# Editing a minibinder against a bacterial carrier domain

An isoleucine on one helix of the target, a bacterial carrier domain-containing protein, was the most distinctive residue of the site. It lay between a serine and an aspartate, and the starting design, a 63-residue minibinder, met it with both its second and third helices. The structures and binding outcomes described here are all predictions, with no experimental measurement behind them.

Target sequence: MNLYDEIAAILQDILDIEGRDITPESYLIRELGAESIDLIELAVALNGRFGVEINDDDIFLKTLRMDMKEAHQQGVEAATFLAVRFPYLGRERLRGIVADIPGGPTLKVRDIVAYLNWQIEKNRGA

Starting binder sequence: MRERLEELAEKLSREYPGFREEDFRKLLRYERVLSQAYPGASDEEIIEMVDELFYEINFGGPP

Here is the predicted structure of the unmutated complex.
């Protein structure tokens, strides 16, 4: 089973939504209904399953609004600034996040996969 | 910890007439997850986090 499939299965179990279609584009909060406790449980499960350190601020994009303010204060294009903070996300995804912020929580399943891939790769060889 | 969760459940049941066994199961789940996430936290700190999360999730935020 690939990494996406494993993460999707963990999410379905935590959120009690087995049989519901999840895609890389699914919003954890806006569409899947994840609450604070579910995100905490996800971080615990990922750490246990894959043996990698999980940073909540990084994996769940908790500093996003503050980072946007900092980018504005420095006069730096938002997605370019965010690429420094979230190196595991691609530039197109970051531009999508910036555009999506007014609609509420932006976190998607693909973002969790990207973070975990990056953490696993770091753990194997740095 | 069980005693502390039961005390919290009693407090919440007095405040919210619809509090049921389902809600106590939520408190048990929150405690389990938070204790795993914060293994260095005291029982008192965990109970405070459980109370805050229950309120946030079920009533939309802190008072």
């Amino acid at each position: 089973m690939n990494l996406y499939d494993e993460i999707a299965a963990i999410l379905q179990d935590i959120l009690d939504i087995e049989g519901r279609d999840i895609t890389p584009e699914s919003y954890l909060i806006r569409e899947l209904g994840a609450e604070s406790i579910d995100l905490i449980e996800l971080a615990v499960a990922l750490n246990g399953r894959f043996g990698v350190e999980i940073n909540d601020d990084d994996i769940f994009l908790k500093t996003l609004r503050m980072d946007m303010k900092e980018a504005h204060q420095q006069g730096v294009e938002a997605a370019t600034f965010l690429a420094v903070r979230f190196p595991y996300l691609g530039r197109e995804r970051l531009r999508g996040i910036v555009a999506d912020i007014p609609g509420g929580p932006t976190l998607k399943v693909r973002d969790i996969v990207a973070y975990l891939n990056w953490q696993i790769e770091k753990n194997r060889g740095a | 910890m069980r005693e502390r969760l039961e005390e919290l459940a009693e407090k919440l049941s007095r405040e919210y007439p619809g509090f049921r066994e389902e809600d106590f199961r939520k408190l048990l789940r929150y405690e389990r997850v938070l204790s795993q996430a914060y293994p260095g936290a005291s029982d008192e700190e965990i109970i405070e986090m459980v109370d805050e999360l229950f309120y946030e999730i079920n009533f939309g935020g802190p008072p």

That isoleucine was target Ile37. From the binder's second helix, Arg29, Tyr30 and Val33 rested against it. Arg29 also formed salt bridges with target Asp38 and Glu41, Val33 reached target Ile40 and Glu41, and Gln36 lay against target Val44. From the third helix, Glu56 hydrogen-bonded to target Ser36, and Ile57 covered target Glu35 and Ile37.

Each step made one edit to the binder and compared the result with the template, meaning the best design up to that point. The starting design was the first template.

## Step 1. Val50→Leu

The Val50→Leu edit reduced predicted binding. Val50, in the binder's third helix, had no lasting contact with the target, yet the leucine variant could not be placed confidently on it. The contacts did not explain this, although a longer side chain may have disturbed the binder's own packing. The template kept its valine.

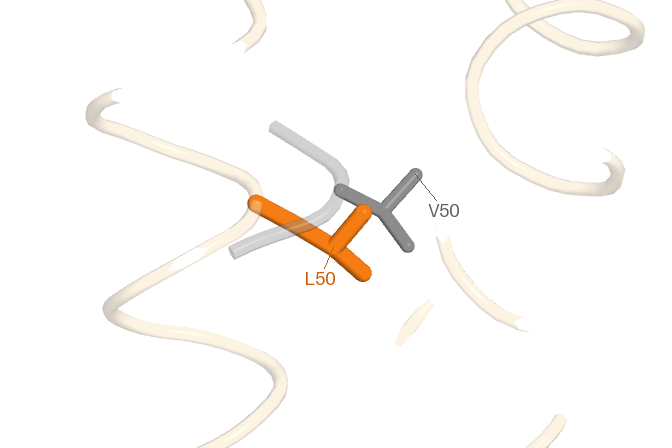
Val50→Leu, with no target residue near enough to draw; in the close-ups the old side chain is gray, the new one orange and target residues blue. These views use one predicted model apiece and draw its polar contacts as dashes; only those that persist from model to model count as bonds in the text.

## Step 2. Glu56→Tyr

With Glu56→Tyr, the design was a far poorer predicted binder. The glutamate, on the third helix, had hydrogen-bonded to target Ser36, whereas the tyrosine variant had no reliable bound arrangement. A carboxylate is a good acceptor for a serine hydroxyl, and the bulky phenol probably could not reproduce its geometry. Glu56 was retained.

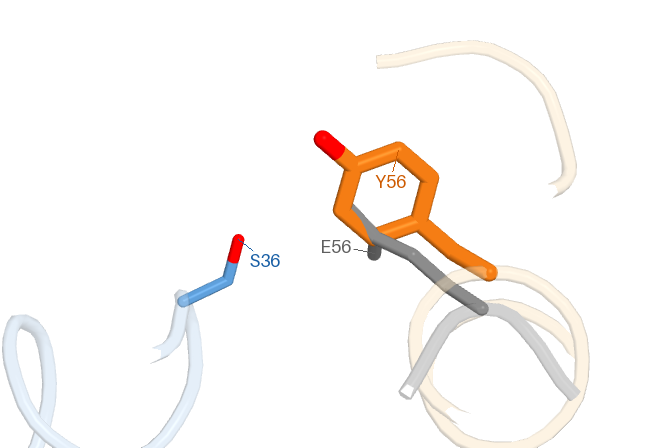
Glu56→Tyr, shown with target Ser36.

## Step 3. Tyr30→Met

Tyr30→Met made the design less likely to bind, by the model. The tyrosine, on the second helix, had rested on target Ile37; with methionine, the binder's position became uncertain. Methionine is hydrophobic but thin and flexible, so it may have been a poor substitute for the flat face of the ring. The edit was dropped.

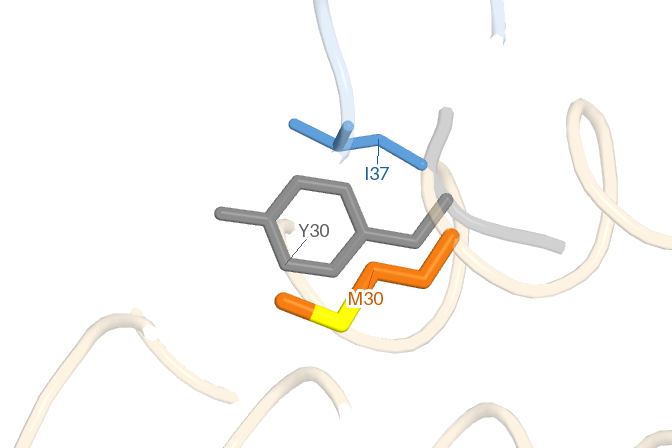
Tyr30→Met beside target Ile37.

## Step 4. Val33→Met

Val33→Met was predicted to diminish binding. From the second helix, the valine had nestled among target Ile37, Ile40 and Glu41, which lie on neighbouring helical turns. No dependable complex emerged with methionine. Its longer chain plausibly overfilled a space that suited a compact, branched group, and the template was left as it was.

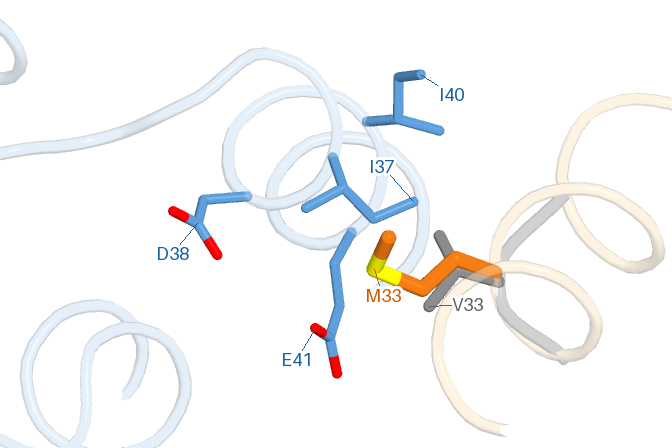
Val33→Met, with the variant laid onto the template's pose near target Ile37, Asp38, Ile40 and Glu41.

## Step 5. Arg29→Tyr

The Arg29→Tyr variant was predicted to bind much worse. Arginine had served two purposes, lying against target Ile37 while its positive tip paired with target Asp38 and Glu41. Tyrosine offers nonpolar surface but cannot form salt bridges, which may be why the model found no convincing placement for the variant. Arg29 stayed.

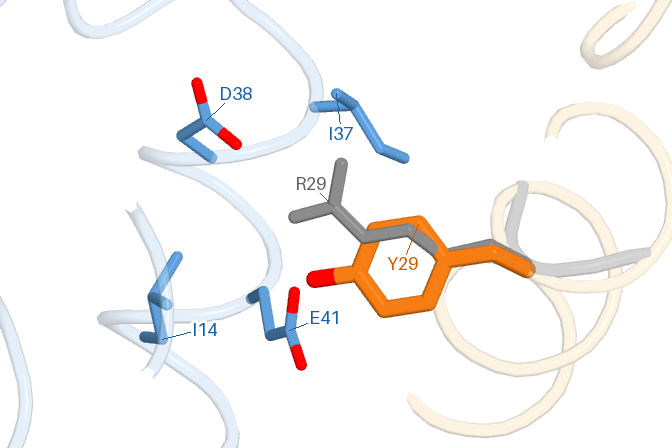
Arg29→Tyr, superimposed on the template's pose, with target Ile14, Ile37, Asp38 and Glu41.

## Step 6. Leu34→Phe

Predicted binding fell sharply with Leu34→Phe. This second-helix leucine had only grazed target Ile37 and Ile40, but the phenylalanine variant lost any well-defined position on the target. Such light contact hardly accounted for so large an effect. The leucine's shape may also have mattered for packing within the binder, and the edit was set aside.

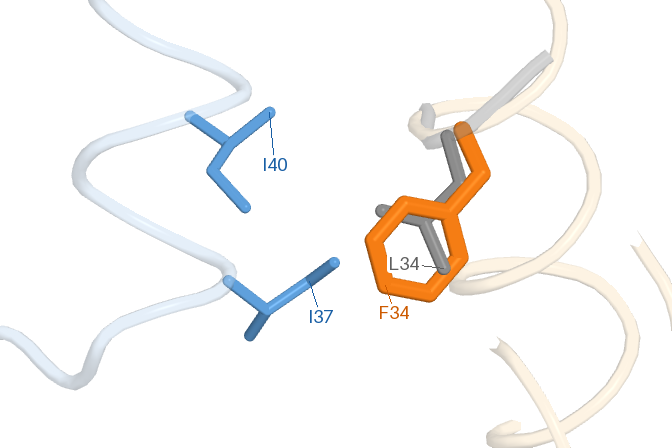
Leu34→Phe next to target Ile37 and Ile40.

## Step 7. Val33→Ala

Val33→Ala produced a much poorer predicted binder. Alanine lacks the methyl branches that valine had presented to target Ile37, Ile40 and Glu41, and the resulting complex was uncertain. Together with the methionine result, this suggested a size-matched site, where too little side chain cost even more than too much. The template retained Val33.

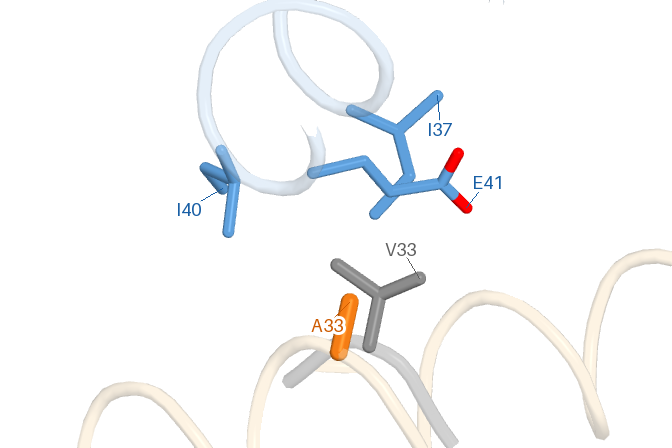
Val33→Ala, shown with target Ile37, Ile40 and Glu41.

## Step 8. Arg29→Leu

After Arg29→Leu, the design was far less likely to bind, by the model. Leucine could in principle have replaced arginine's nonpolar contact with target Ile37, but it had no charge to offer target Asp38 and Glu41. The variant could not be docked with confidence, implying that hydrophobic surface alone was insufficient here. It was not carried forward.

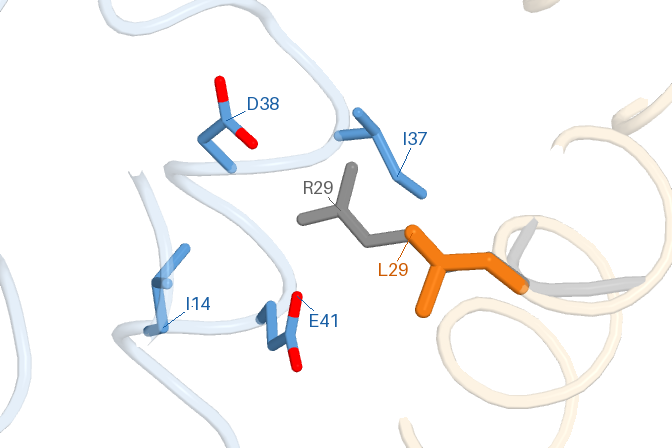
Arg29→Leu, overlaid on the template's pose, among target Ile14, Ile37, Asp38 and Glu41.

## Step 9. Leu34→Pro

Leu34→Pro was predicted to diminish binding greatly. The leucine's light touch on target Ile37 and Ile40 gave way to an unresolved binding mode. Besides removing leucine's shape, proline lacks the backbone amide hydrogen that a helix needs, so it may have distorted the segment carrying Val33 and Gln36. The template did not change.

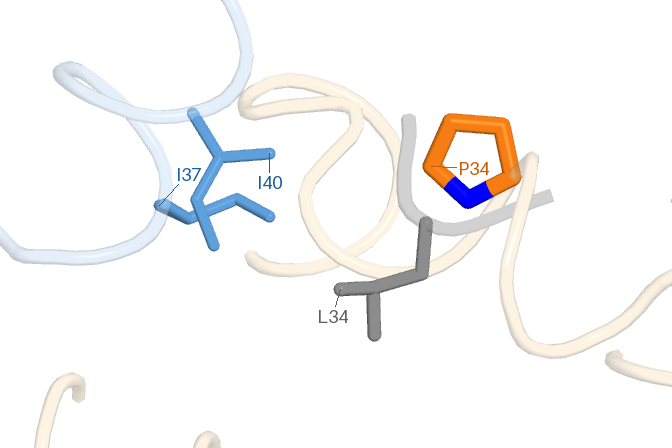
Leu34→Pro, laid onto the template's pose, with target Ile37 and Ile40.

## Step 10. Arg29→Asn

With Arg29→Asn, predicted binding was greatly reduced. Asparagine is polar, but it is short and neutral, and so was unlikely to span target Ile37 and engage target Asp38 and Glu41 as arginine had. No trustworthy complex was obtained. Hydrogen-bonding capacity apparently could not replace reach and charge, and the arginine was kept.

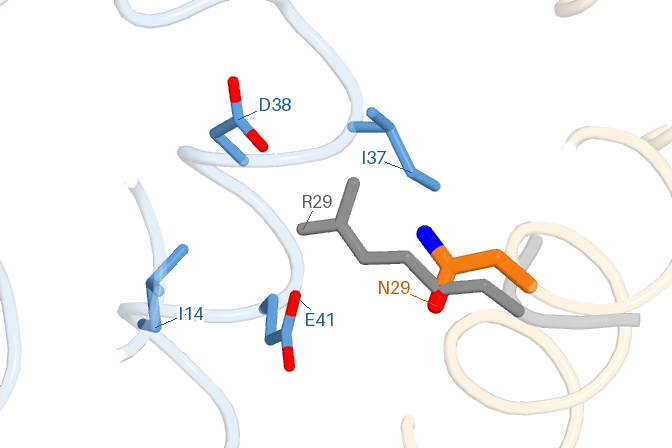
Arg29→Asn, drawn with target Ile14, Ile37, Asp38 and Glu41.

## Step 11. Gln36→Ala

Gln36→Ala left predicted binding essentially unchanged. Like the glutamine before it, this second-helix alanine lay against target Val44, suggesting that the contact needed only a little nonpolar surface and no amide. Elsewhere, binder Ile57 lost its contact with target Glu35, at no evident net cost. Since the edit brought no gain, the template kept Gln36.

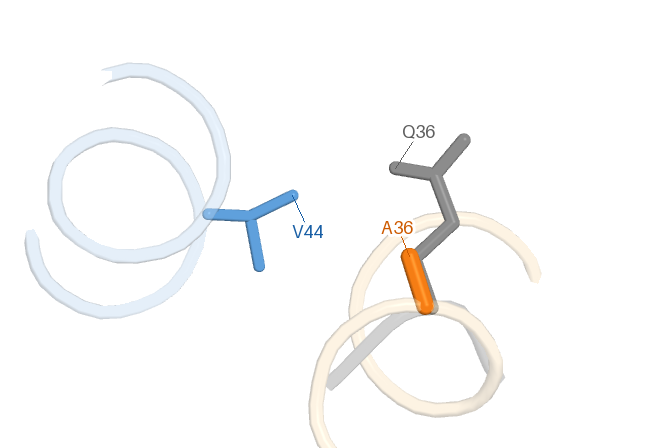
Gln36→Ala beside target Val44.

## Step 12. Tyr30→Glu

The Tyr30→Glu design was a poorer predicted binder. It exchanged the ring that had covered target Ile37 for a carboxylate, and its placement on the target was doubtful. A negative charge is ill suited to an isoleucine on an acidic helix, but because neutral methionine had also fared worse, loss of the tyrosine ring was the simpler explanation. The edit was discarded.

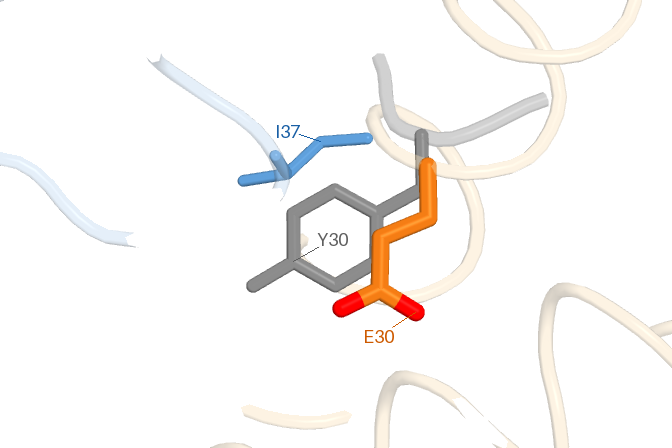
Tyr30→Glu, shown with target Ile37.

## Step 13. Tyr30→Trp

Tyr30→Trp was predicted to bind worse than the template. Tryptophan preserved aromatic character at the position facing target Ile37, yet the model could not settle on a bound orientation. Taken with methionine and glutamate, this pointed to a preference for tyrosine's particular size and shape, or perhaps its hydroxyl. Tyr30 remained in place.

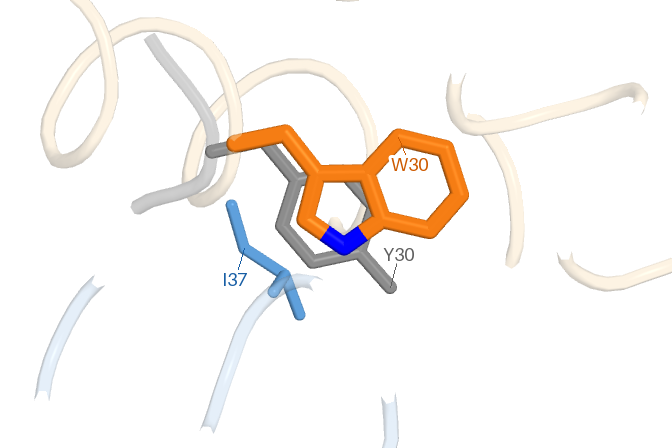
Tyr30→Trp next to target Ile37.

## Step 14. Leu34→Val

Leu34→Val made binding much less likely, by the model. Leucine had merely brushed target Ile37 and Ile40, but shortening it left no credible complex. Valine is also hydrophobic, though it branches closer to the backbone and favors helices less. With larger and smaller replacements both poorly tolerated, leucine's specific fit appeared to matter, and it was retained.

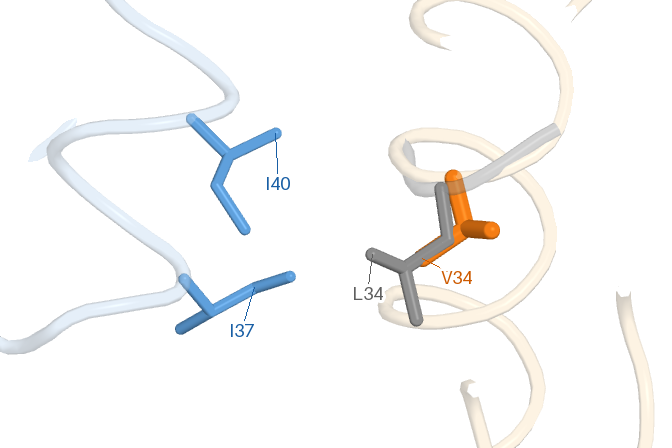
Leu34→Val, drawn with target Ile37 and Ile40.

## Step 15. Leu53→Thr

Leu53→Thr was predicted to boost binding. The leucine, on the third helix, had only skimmed target Ser36, Ile37 and Ile40, whereas threonine sat firmly against Ile37. Binder Leu34 now made solid contact with Ile37 as well. The smaller side chain may have let the binder close more snugly around the isoleucine; no hydrogen bond to the target was seen for its hydroxyl. This design became the template.

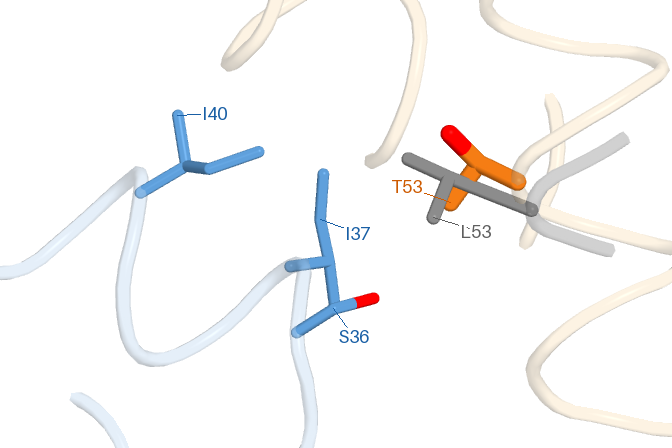
Leu53→Thr, shown with target Ser36, Ile37 and Ile40.

## Step 16. Arg29→Glu

Arg29→Glu, made on the Thr53 template, gave a far poorer predicted binder. The arginine that had lain over target Ile37 and paired with target Asp38 and Glu41 became a residue expected to repel both acids, and the binder had no secure placement. Neutral replacements had also done far worse, so losing the long, positive side chain was probably enough. The edit was rejected.

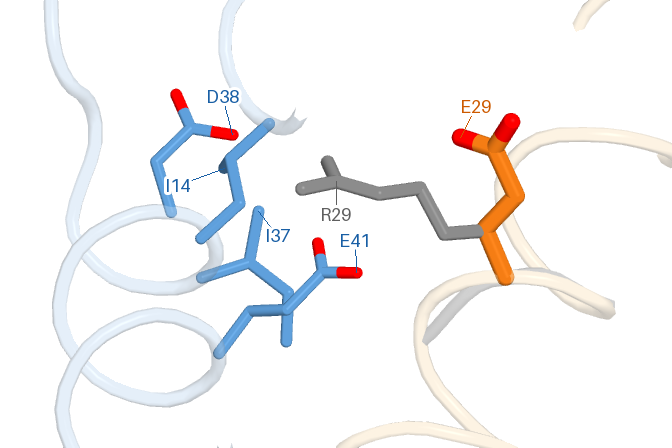
Arg29→Glu, superimposed on the template's pose, with target Ile14, Ile37, Asp38 and Glu41.

## Step 17. Leu28→Glu

Predicted binding was improved by Leu28→Glu. Neither leucine nor glutamate at this second-helix position made persistent contact with the target, so the interface offered no direct explanation. Glutamate may have suited a solvent-facing position better, or steadied the helix through nearby basic residues. Glu28 joined Thr53 in the new template.

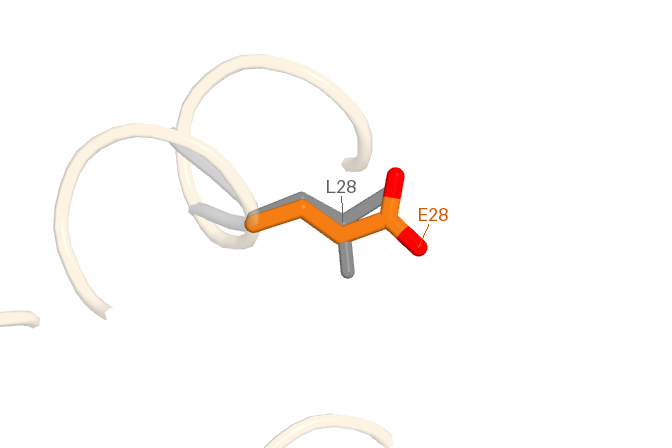
Leu28→Glu, with no target residue close enough to be drawn.

## Step 18. Leu34→Val

Repeated on the template containing Glu28 and Thr53, Leu34→Val was again predicted to bind much worse. Leu34 by then rested properly on target Ile37, and the valine variant once more lacked a reliable bound structure. The same result in both backgrounds supported the inference that this position needed leucine's length and shape. The template kept Leu34.

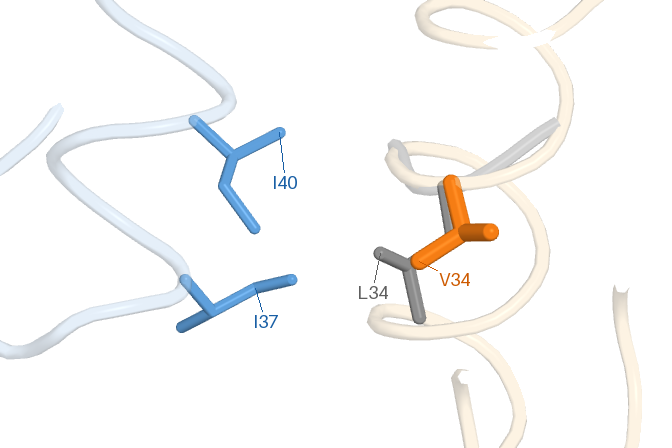
Leu34→Val on the updated template, with target Ile37 and Ile40.

## Step 19. Ala37→Arg

Ala37→Arg yielded a better predicted binder. The alanine, on the binder's second helix, had scarcely reached target Ile40 and Val44. Arginine lay along target Ile40, Ala43 and Val44, hydrogen-bonded to the backbone of target Ile54 and formed a salt bridge with target Asp56. Binder Leu34 also gained contact with Ile40. Arginine probably suited this spot because its aliphatic stem could cross a nonpolar patch and deliver a charge to the polar groups beyond. The edit was carried forward.

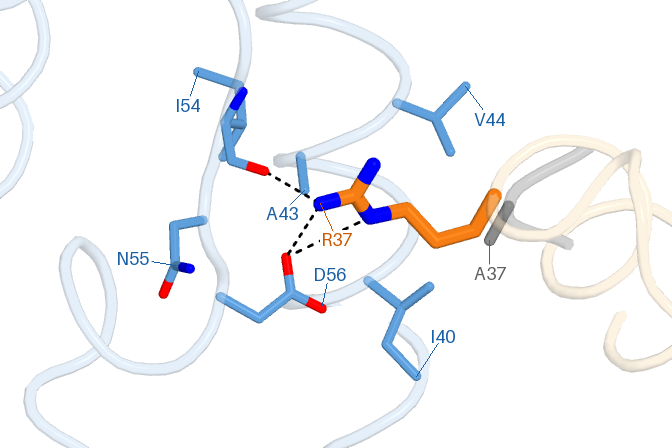
Ala37→Arg, shown with target Ile40, Ala43, Val44, Ile54, Asn55 and Asp56.

## The final design and the preferences of the site

The best design overall combined Leu53→Thr, Leu28→Glu and Ala37→Arg. It was a far better predicted binder than the starting design, and its interface was modelled with confidence.

Final binder sequence: MRERLEELAEKLSREYPGFREEDFRKLERYERVLSQRYPGASDEEIIEMVDETFYEINFGGPP

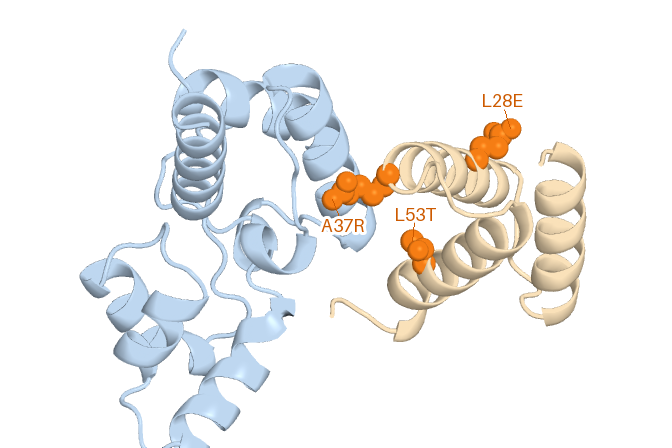
The whole final complex, with the target in pale blue, the binder in pale orange and the side chains that differ from the start as orange spheres.

The predictions favor a binder that fits closely around target Ile37 and the neighbouring Ile40. On the binder's second helix, this calls for tyrosine at position 30, a compact valine at 33 and leucine at 34. On the third helix, the smaller threonine is preferred to leucine at 53, with Ile57 completing the cover over Ile37.

Around this nonpolar centre, the model favors long, positive side chains that both pack and pair with acids: binder Arg29 for target Asp38 and Glu41, and binder Arg37 for target Asp56 and the Ile54 backbone. Binder Glu56 supplies a hydrogen-bond acceptor for target Ser36. Binder position 36 accepts either glutamine or alanine against target Val44, while away from the interface, glutamate is favored at 28 and valine at 50.

By these predictions, the changes to avoid are neutral or acidic residues at binder position 29, a bulky ring at 56, proline at 34, and changes of size or shape at 30, 33 and 34, even when the replacement remains hydrophobic.